Designing a minibinder against Cse2/CasB

The target was the type I-E CRISPR-associated protein Cse2/CasB from Synergistes jonesii.

Target sequence: MMESGNKSYELLRKTPDNVSRAVLKRCAGRHMSECTRALGAYYSIKPADVKPWQEERHFLSATLSCLWKDDERGVVHPLEECLRLVKGDCDGGGGLDRRFMALLDAAWSDDDDFFAPKLARLVRLVRSKALGYSPDFGQLYRDLCAWDSDGKYVQKRWARTYFSDNSEEKDTEKSGHSEEEEK

Starting binder, the first template: NYQEEFPEEDRPFFDEDFFEDIEELETPEDFEYFLDVFFPLISGGRRTRRTRRRQRRMRRTLRRIWRRRLRRR

Modelled complex:
């Protein structure tokens, strides 16, 4: 039996000491070029298998992961699942839907899309609302690496999960509404 | 309460979460590193003296708060 929350975070990055966590937490949502004085803390927690061309996406995921202390992580879910669960706690939810879609429409590589601030705003919402769970930042890092793929398969998967409002109720009727009607 | 030691324009930046984070800094070396990252005292000709003075005041206030916390433990 593995501690699921701790393993996910530790697979992403080494465990920071207290000062490194405090420093990296304050960098969350920024690019490395905006946090040059914090790079010592970042490189102290970067795994050897993260290559230089992967560092910006890794830095964003790792700094956001520092918003949770070890004992606050709870059960770890993909970020889009965390956002779906948080939506259930937000009255209305329409503002969250708009912010989520704005992130999905943003390209990582286009500075004018402000991807990192948009992501950080959503992660901070999870931090403020979620009780007993936190995002899988290892999965987030992998998704960021594939974010600009031509097929947008990551964004489609996130949308499928986030907009899945179907309850876990047992449905005695077939819920697959296939388009059987020919013509 | 600690926010009251800062000018009103800076108080939103020094929320309770900020002070919880610095309370975890147990050594002067860690605290000074944290200050150097976010409140650097940059010398040189491109910054005004007013900017450096503002940073010095802010660092002094934060040191006073941090040391006060240590004594009460």

Nothing was measured in a laboratory: every structure and outcome here is a computed prediction.

1. With F to V at position 34 and I to E at position 42, the binder's predicted association with the target deteriorated sharply. In the template's third helix, F34 had rested against target A22, while I42 only grazed target R37. The variant could not be placed reliably on the target. The smaller valine may have left a gap, but the two mutations were not tested separately.

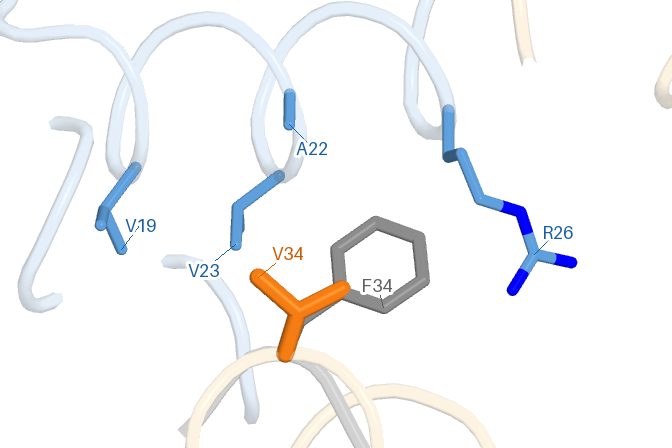
F to V at position 34 near target V19, A22, V23 and R26, with the old side chain gray, the new one orange and target residues blue. Dashes in these pictures mark polar contacts in a single prediction; a bond that most other predictions lack is treated as absent in the text.

2. For the variant with F to N at position 38, predicted engagement with the target intensified. In the third helix, F38 had leaned on target V23 and R26; the smaller, polar asparagine only brushed them. Binder Y33 also lost its hydrogen bond to the backbone of target A41. These losses did not explain the gain. The variant became the template.

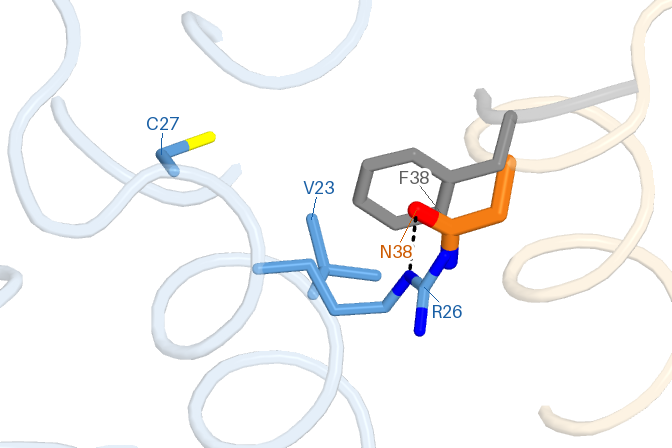
F to N at position 38, with target V23, R26 and C27.

3. Next came P to S at position 40, giving a binder predicted to be tighter than the template. Both residues lay against target R37, but contacts shifted elsewhere. Binder Y33 gained a hydrogen bond to that arginine's backbone, F34 reached target V23, and L41 reached target R26. Meanwhile, binder E24 let go of target N18, and Y33 left target V19. Proline constrains a helical backbone, so its removal may have let the third helix settle differently. Serine was carried forward.

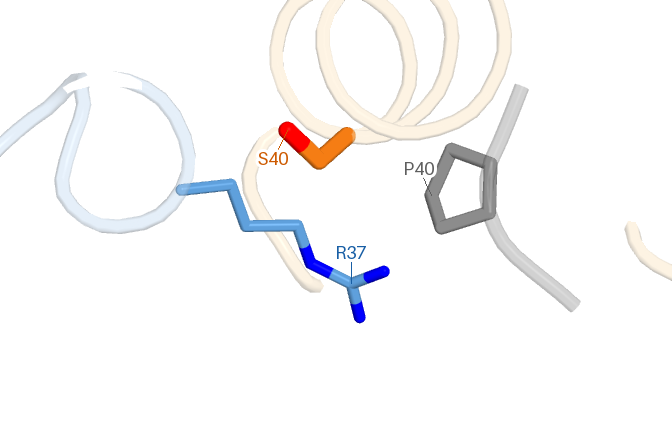
P to S at position 40 beside target R37, with the old binder laid onto the new pose.

4. This variant combined F to L at position 6, E to D at position 24 and P to E at position 28, and was predicted to bind about as strongly as the template. Positions 6 and 28 had no lasting target contact before or after. In the second helix, E24 had formed salt bridges with target R21 and K69. The shorter aspartate kept only the K69 bridge but lay against target N18, with a backbone hydrogen bond. The template was retained.

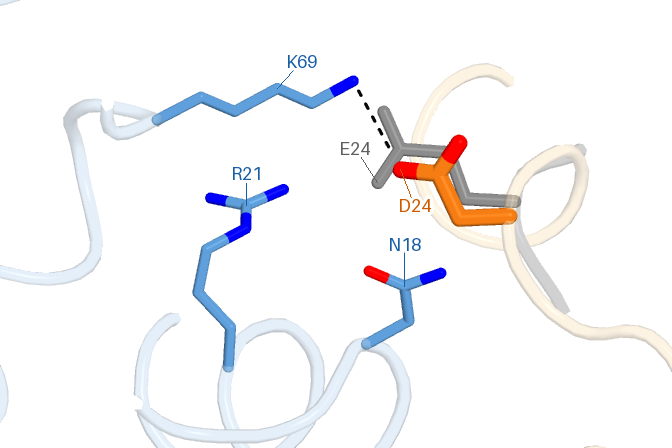
E to D at position 24, with target N18, R21 and K69.

5. Alone, E to D at position 24 was predicted to be roughly equivalent to the template, which stayed in place. Aspartate again traded the bridge to target R21 for contact with target N18. Either acid apparently served, since both could pair with the positive charge of target K69.

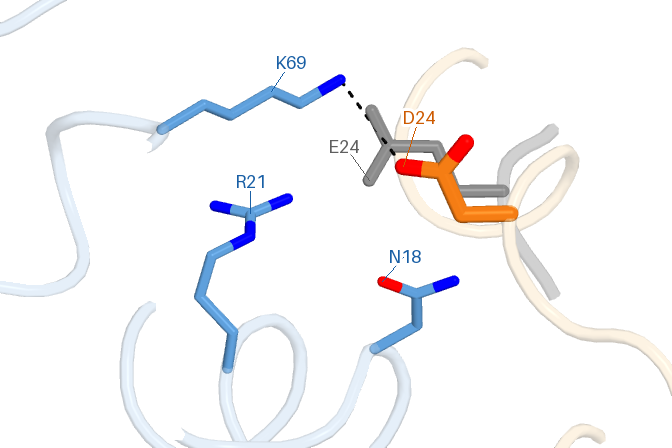
E to D at position 24 as a single mutation, with target N18, R21 and K69.

6. With E to D at position 24 and L to N at position 25, the modelled association weakened greatly, and no dependable bound arrangement emerged. Binder L25, in the loop between the second and third helices, had covered target V19. Since D24 alone was tolerated, asparagine was the likely cause: its polar amide is a poor substitute for leucine against a hydrophobic valine. Neither mutation was kept.

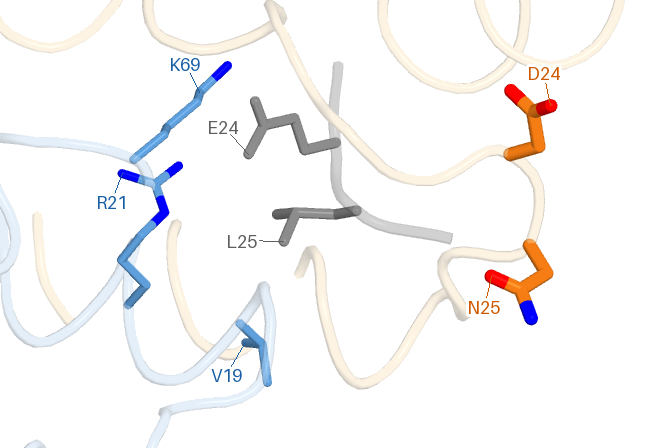
E to D at position 24 and L to N at position 25 near target V19, R21 and K69, with the variant laid onto the earlier design's pose.

7. For the variant with V to R at position 37, predicted engagement faded drastically. Binder V37 had nestled among target V23, R37 and A38; with arginine there, the binder had no convincing placement. A long, positive side chain probably suited neither this compact, largely nonpolar site nor the target's own arginine beside it. Valine stayed.

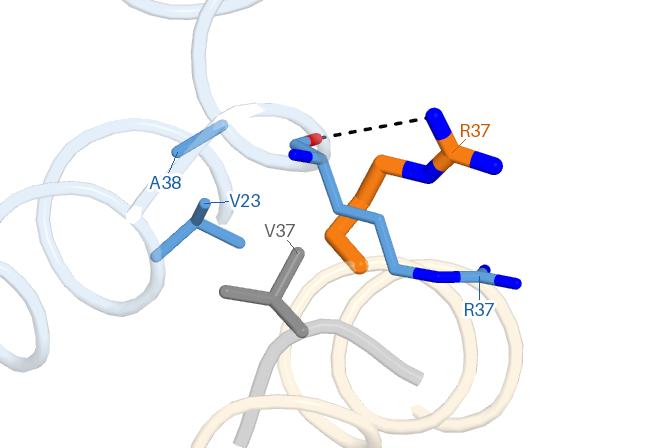
V to R at binder position 37, with target V23, R37 and A38.

8. The pairing of N to F at position 38 with T to I at position 51 gave a binder predicted to be tighter than the template. The restored phenylalanine, like the asparagine, only skimmed target R26. Position 51, in the fourth helix, made no persistent target contact with either residue, and binder D21 lost its contact with target A22. The contacts did not account for the improvement, and neither mutation could be credited alone. Both entered the template, reversing variant 2 in a background that now held S40.

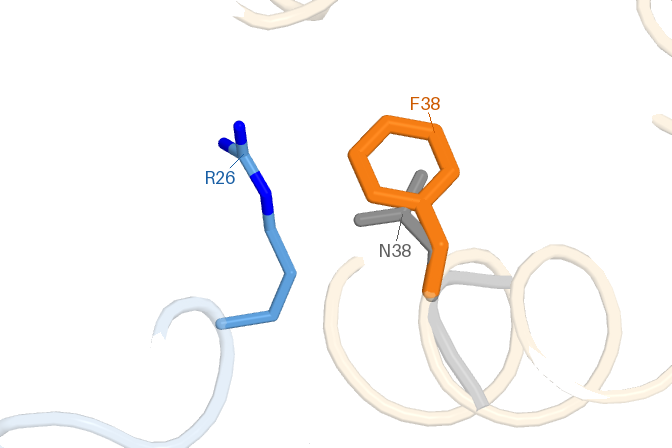
N to F at position 38, beside target R26.

9. This variant carried F to L at position 18, L to Q at position 41 and R to F at position 47, and was predicted to bind far more weakly than the template. Binder F18 had pressed against target R26, which leucine scarcely reached. Binder L41 had spanned target R26, C27, R30 and C35; glutamine kept only R30 of these, hydrogen bonding to it and to the backbone of target E34. Binder V37 also lost target A38. The loop mutation at 47 removed a positive charge near target R37, but the lost packing apparently outweighed any such relief and the new hydrogen bonds. All three were discarded.

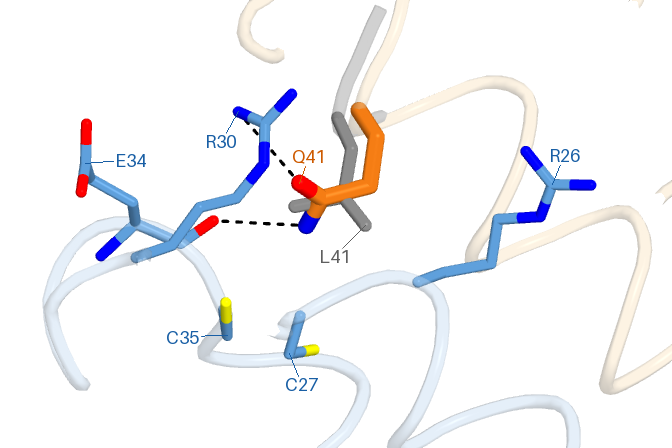
L to Q at position 41, with target R26, C27, R30, E34 and C35.

10. Tried on the updated template, E to D at position 24 was again about equivalent in predicted binding. As before, aspartate kept the bridge to target K69 and exchanged target R21 for N18. Glutamate remained.

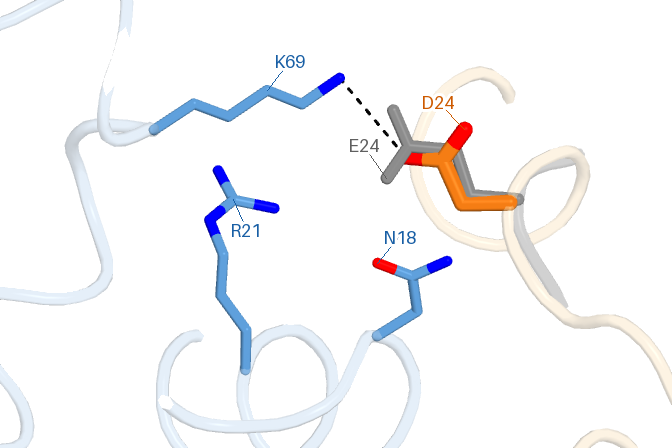
E to D at position 24 on the updated template, with target N18, R21 and K69.

11. With E to R at position 20 and L to E at position 41, the predicted association deteriorated. Position 20 had no regular target contact in either form. Binder E41 still lay along target R26 and R30 and formed a salt bridge with R26, but lost target C27 and C35. Binder D21 lost its own bridge to R26, so one ion pair merely replaced another. Losing leucine's nonpolar fit against the cysteines was a plausible cause, though the charge reversal at 20 may have contributed. The template stood.

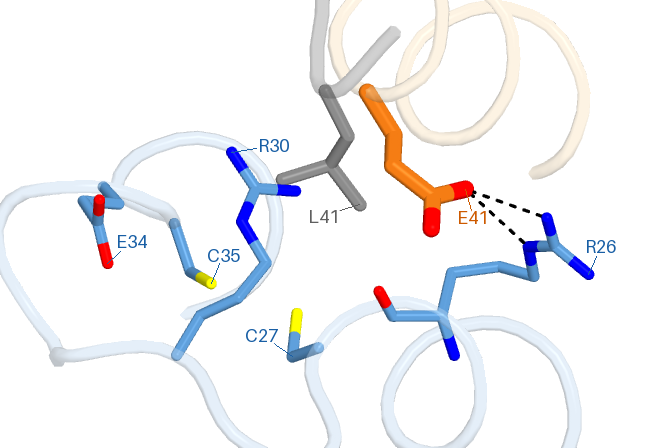
L to E at position 41, with target R26, C27, R30, E34 and C35.

12. For the variant with D to L at position 30, S to N at position 40 and L to D at position 41, predicted engagement fell steeply, leaving no trustworthy complex. In the template, D30 had touched target V19, S40 target R37, and L41 the patch around target C27 and C35. The result fitted the earlier polar replacements of L41, but any of the three mutations could have mattered. None was retained.

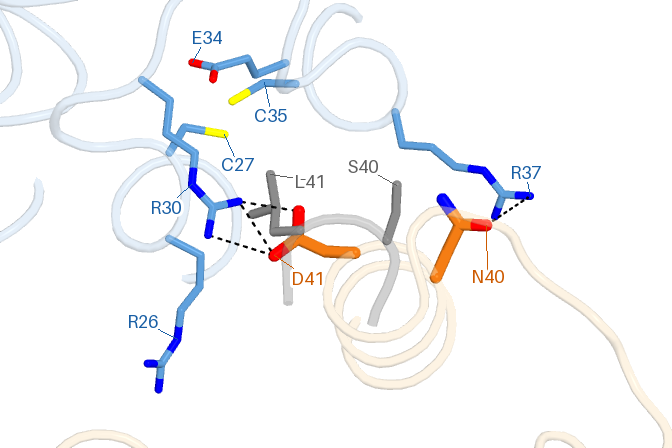
L to D at position 41 and S to N at position 40, with target R26, C27, R30, E34, C35 and R37.

13. Together, F to Q at position 18, L to S at position 25 and V to M at position 37 gave a binder predicted to be much looser than the template. Its position on the target was unresolved. Two hydrophobic residues, F18 against target R26 and L25 against target V19, had become polar, and methionine may have been too long for valine's niche by target V23 and A38. Their separate effects remained unknown, and the template was unchanged.

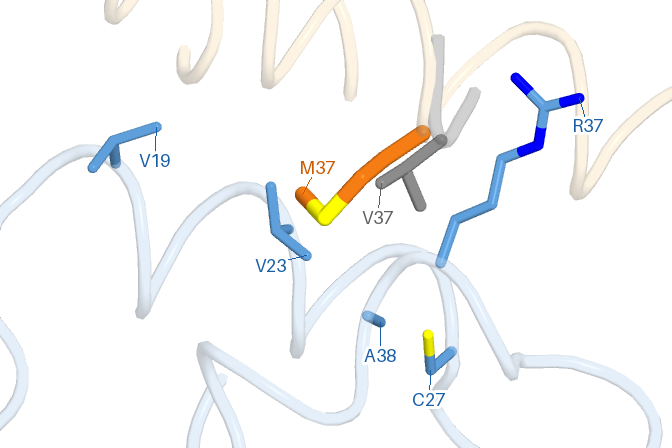
V to M at position 37 near target V19, V23, C27, R37 and A38, with the variant laid onto the earlier design's pose.

14. The variant with F to M at position 34 was predicted to bind about as strongly as the template. Methionine covered the same target residues, A22, V23 and R26, while binder D21 gained contact with target A22 and L25 with target N18. Considered alongside variant 1, this suggested that hydrophobic bulk mattered more here than an aromatic ring. F34 was kept.

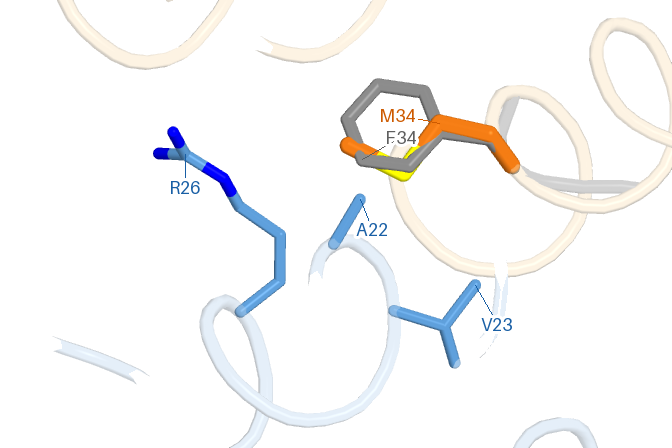
F to M at position 34, with target A22, V23 and R26.

15. Relative to the template, the combination of Q to R at position 3, E to D at position 26 and R to M at position 69 improved predicted binding. Positions 3 and 26 lay in loops and 69 in the fourth helix, and none held a sustained target contact before or after. Binder E24 gained a backbone hydrogen bond to target N18, so any benefit was presumably indirect and could not be assigned to one mutation. All three were carried forward.

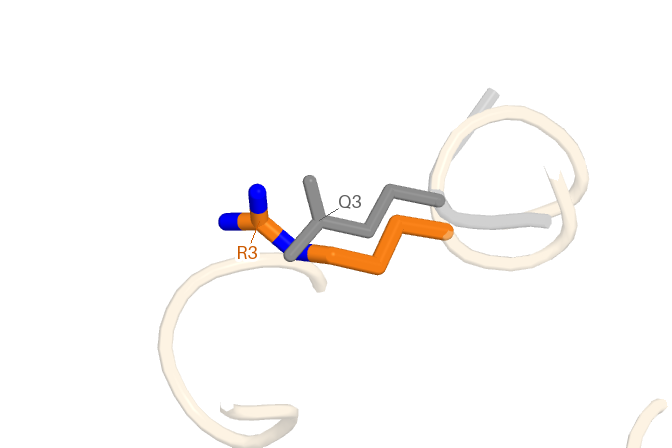
Q to R at position 3, with no target residue close enough to be drawn.

16. With D to Y at position 21, the predicted association deteriorated severely. From the second helix, binder D21 had formed salt bridges with target R21, K25 and R26. Tyrosine lay against target R21, A22, K25 and K69 and hydrogen bonded to the backbone of target C66, while binder D17 lost its packing against K25. The added surface apparently could not replace a negative charge within this basic cluster. Aspartate was retained.

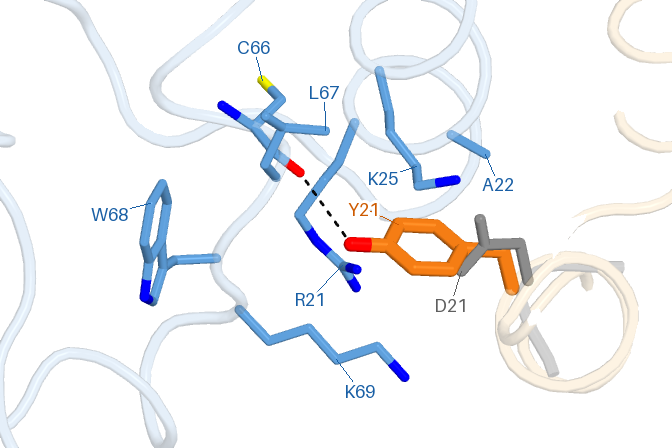
D to Y at position 21, with target R21, A22, K25, C66, L67, W68 and K69.

The best design was variant 15, with a confidently modelled interface and predicted binding far better than at the start. It differed from the starting binder by R3, D26, S40, I51 and M69.

Final sequence: NYREEFPEEDRPFFDEDFFEDIEELDTPEDFEYFLDVFFSLISGGRRTRRIRRRQRRMRRTLRRIWRRMLRRR

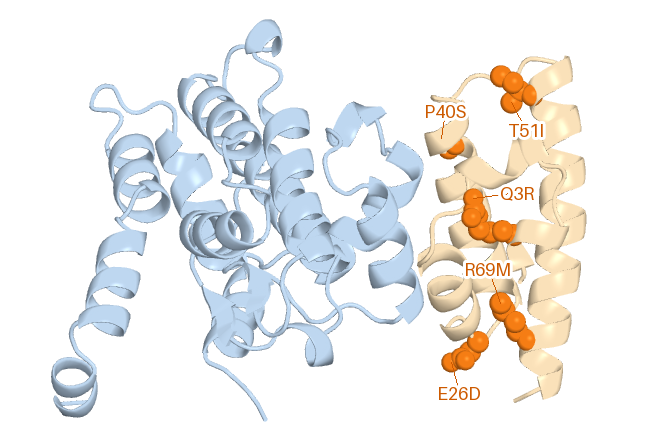
The whole final complex, with the target pale blue, the binder pale orange and side chains that differ from the start as orange spheres.

Against this target, the predictions favored acidic side chains facing its basic residues, next to a hydrophobic core. Binder D21 was central, bridging target R21, K25 and R26, and either E or D at position 24 paired with target K69. Binder D15 and D17 added bridges to target R26 and K25, though neither was varied.

For the core, the predictions favored leucine at 25 over target V19, a large hydrophobe (F or M) at 34 over target A22 and V23, compact valine at 37, and leucine at 41 against target C27 and C35. Binder F18 against target R26 also appeared worth keeping, although the evidence for it and for L41 came only from combined mutations. Serine was preferred to proline at 40, while position 38 showed no consistent preference. The predictions argued against losing the charge at 21, placing arginine at 37, or making the hydrophobic contacts polar, even where that offered a new hydrogen bond or salt bridge.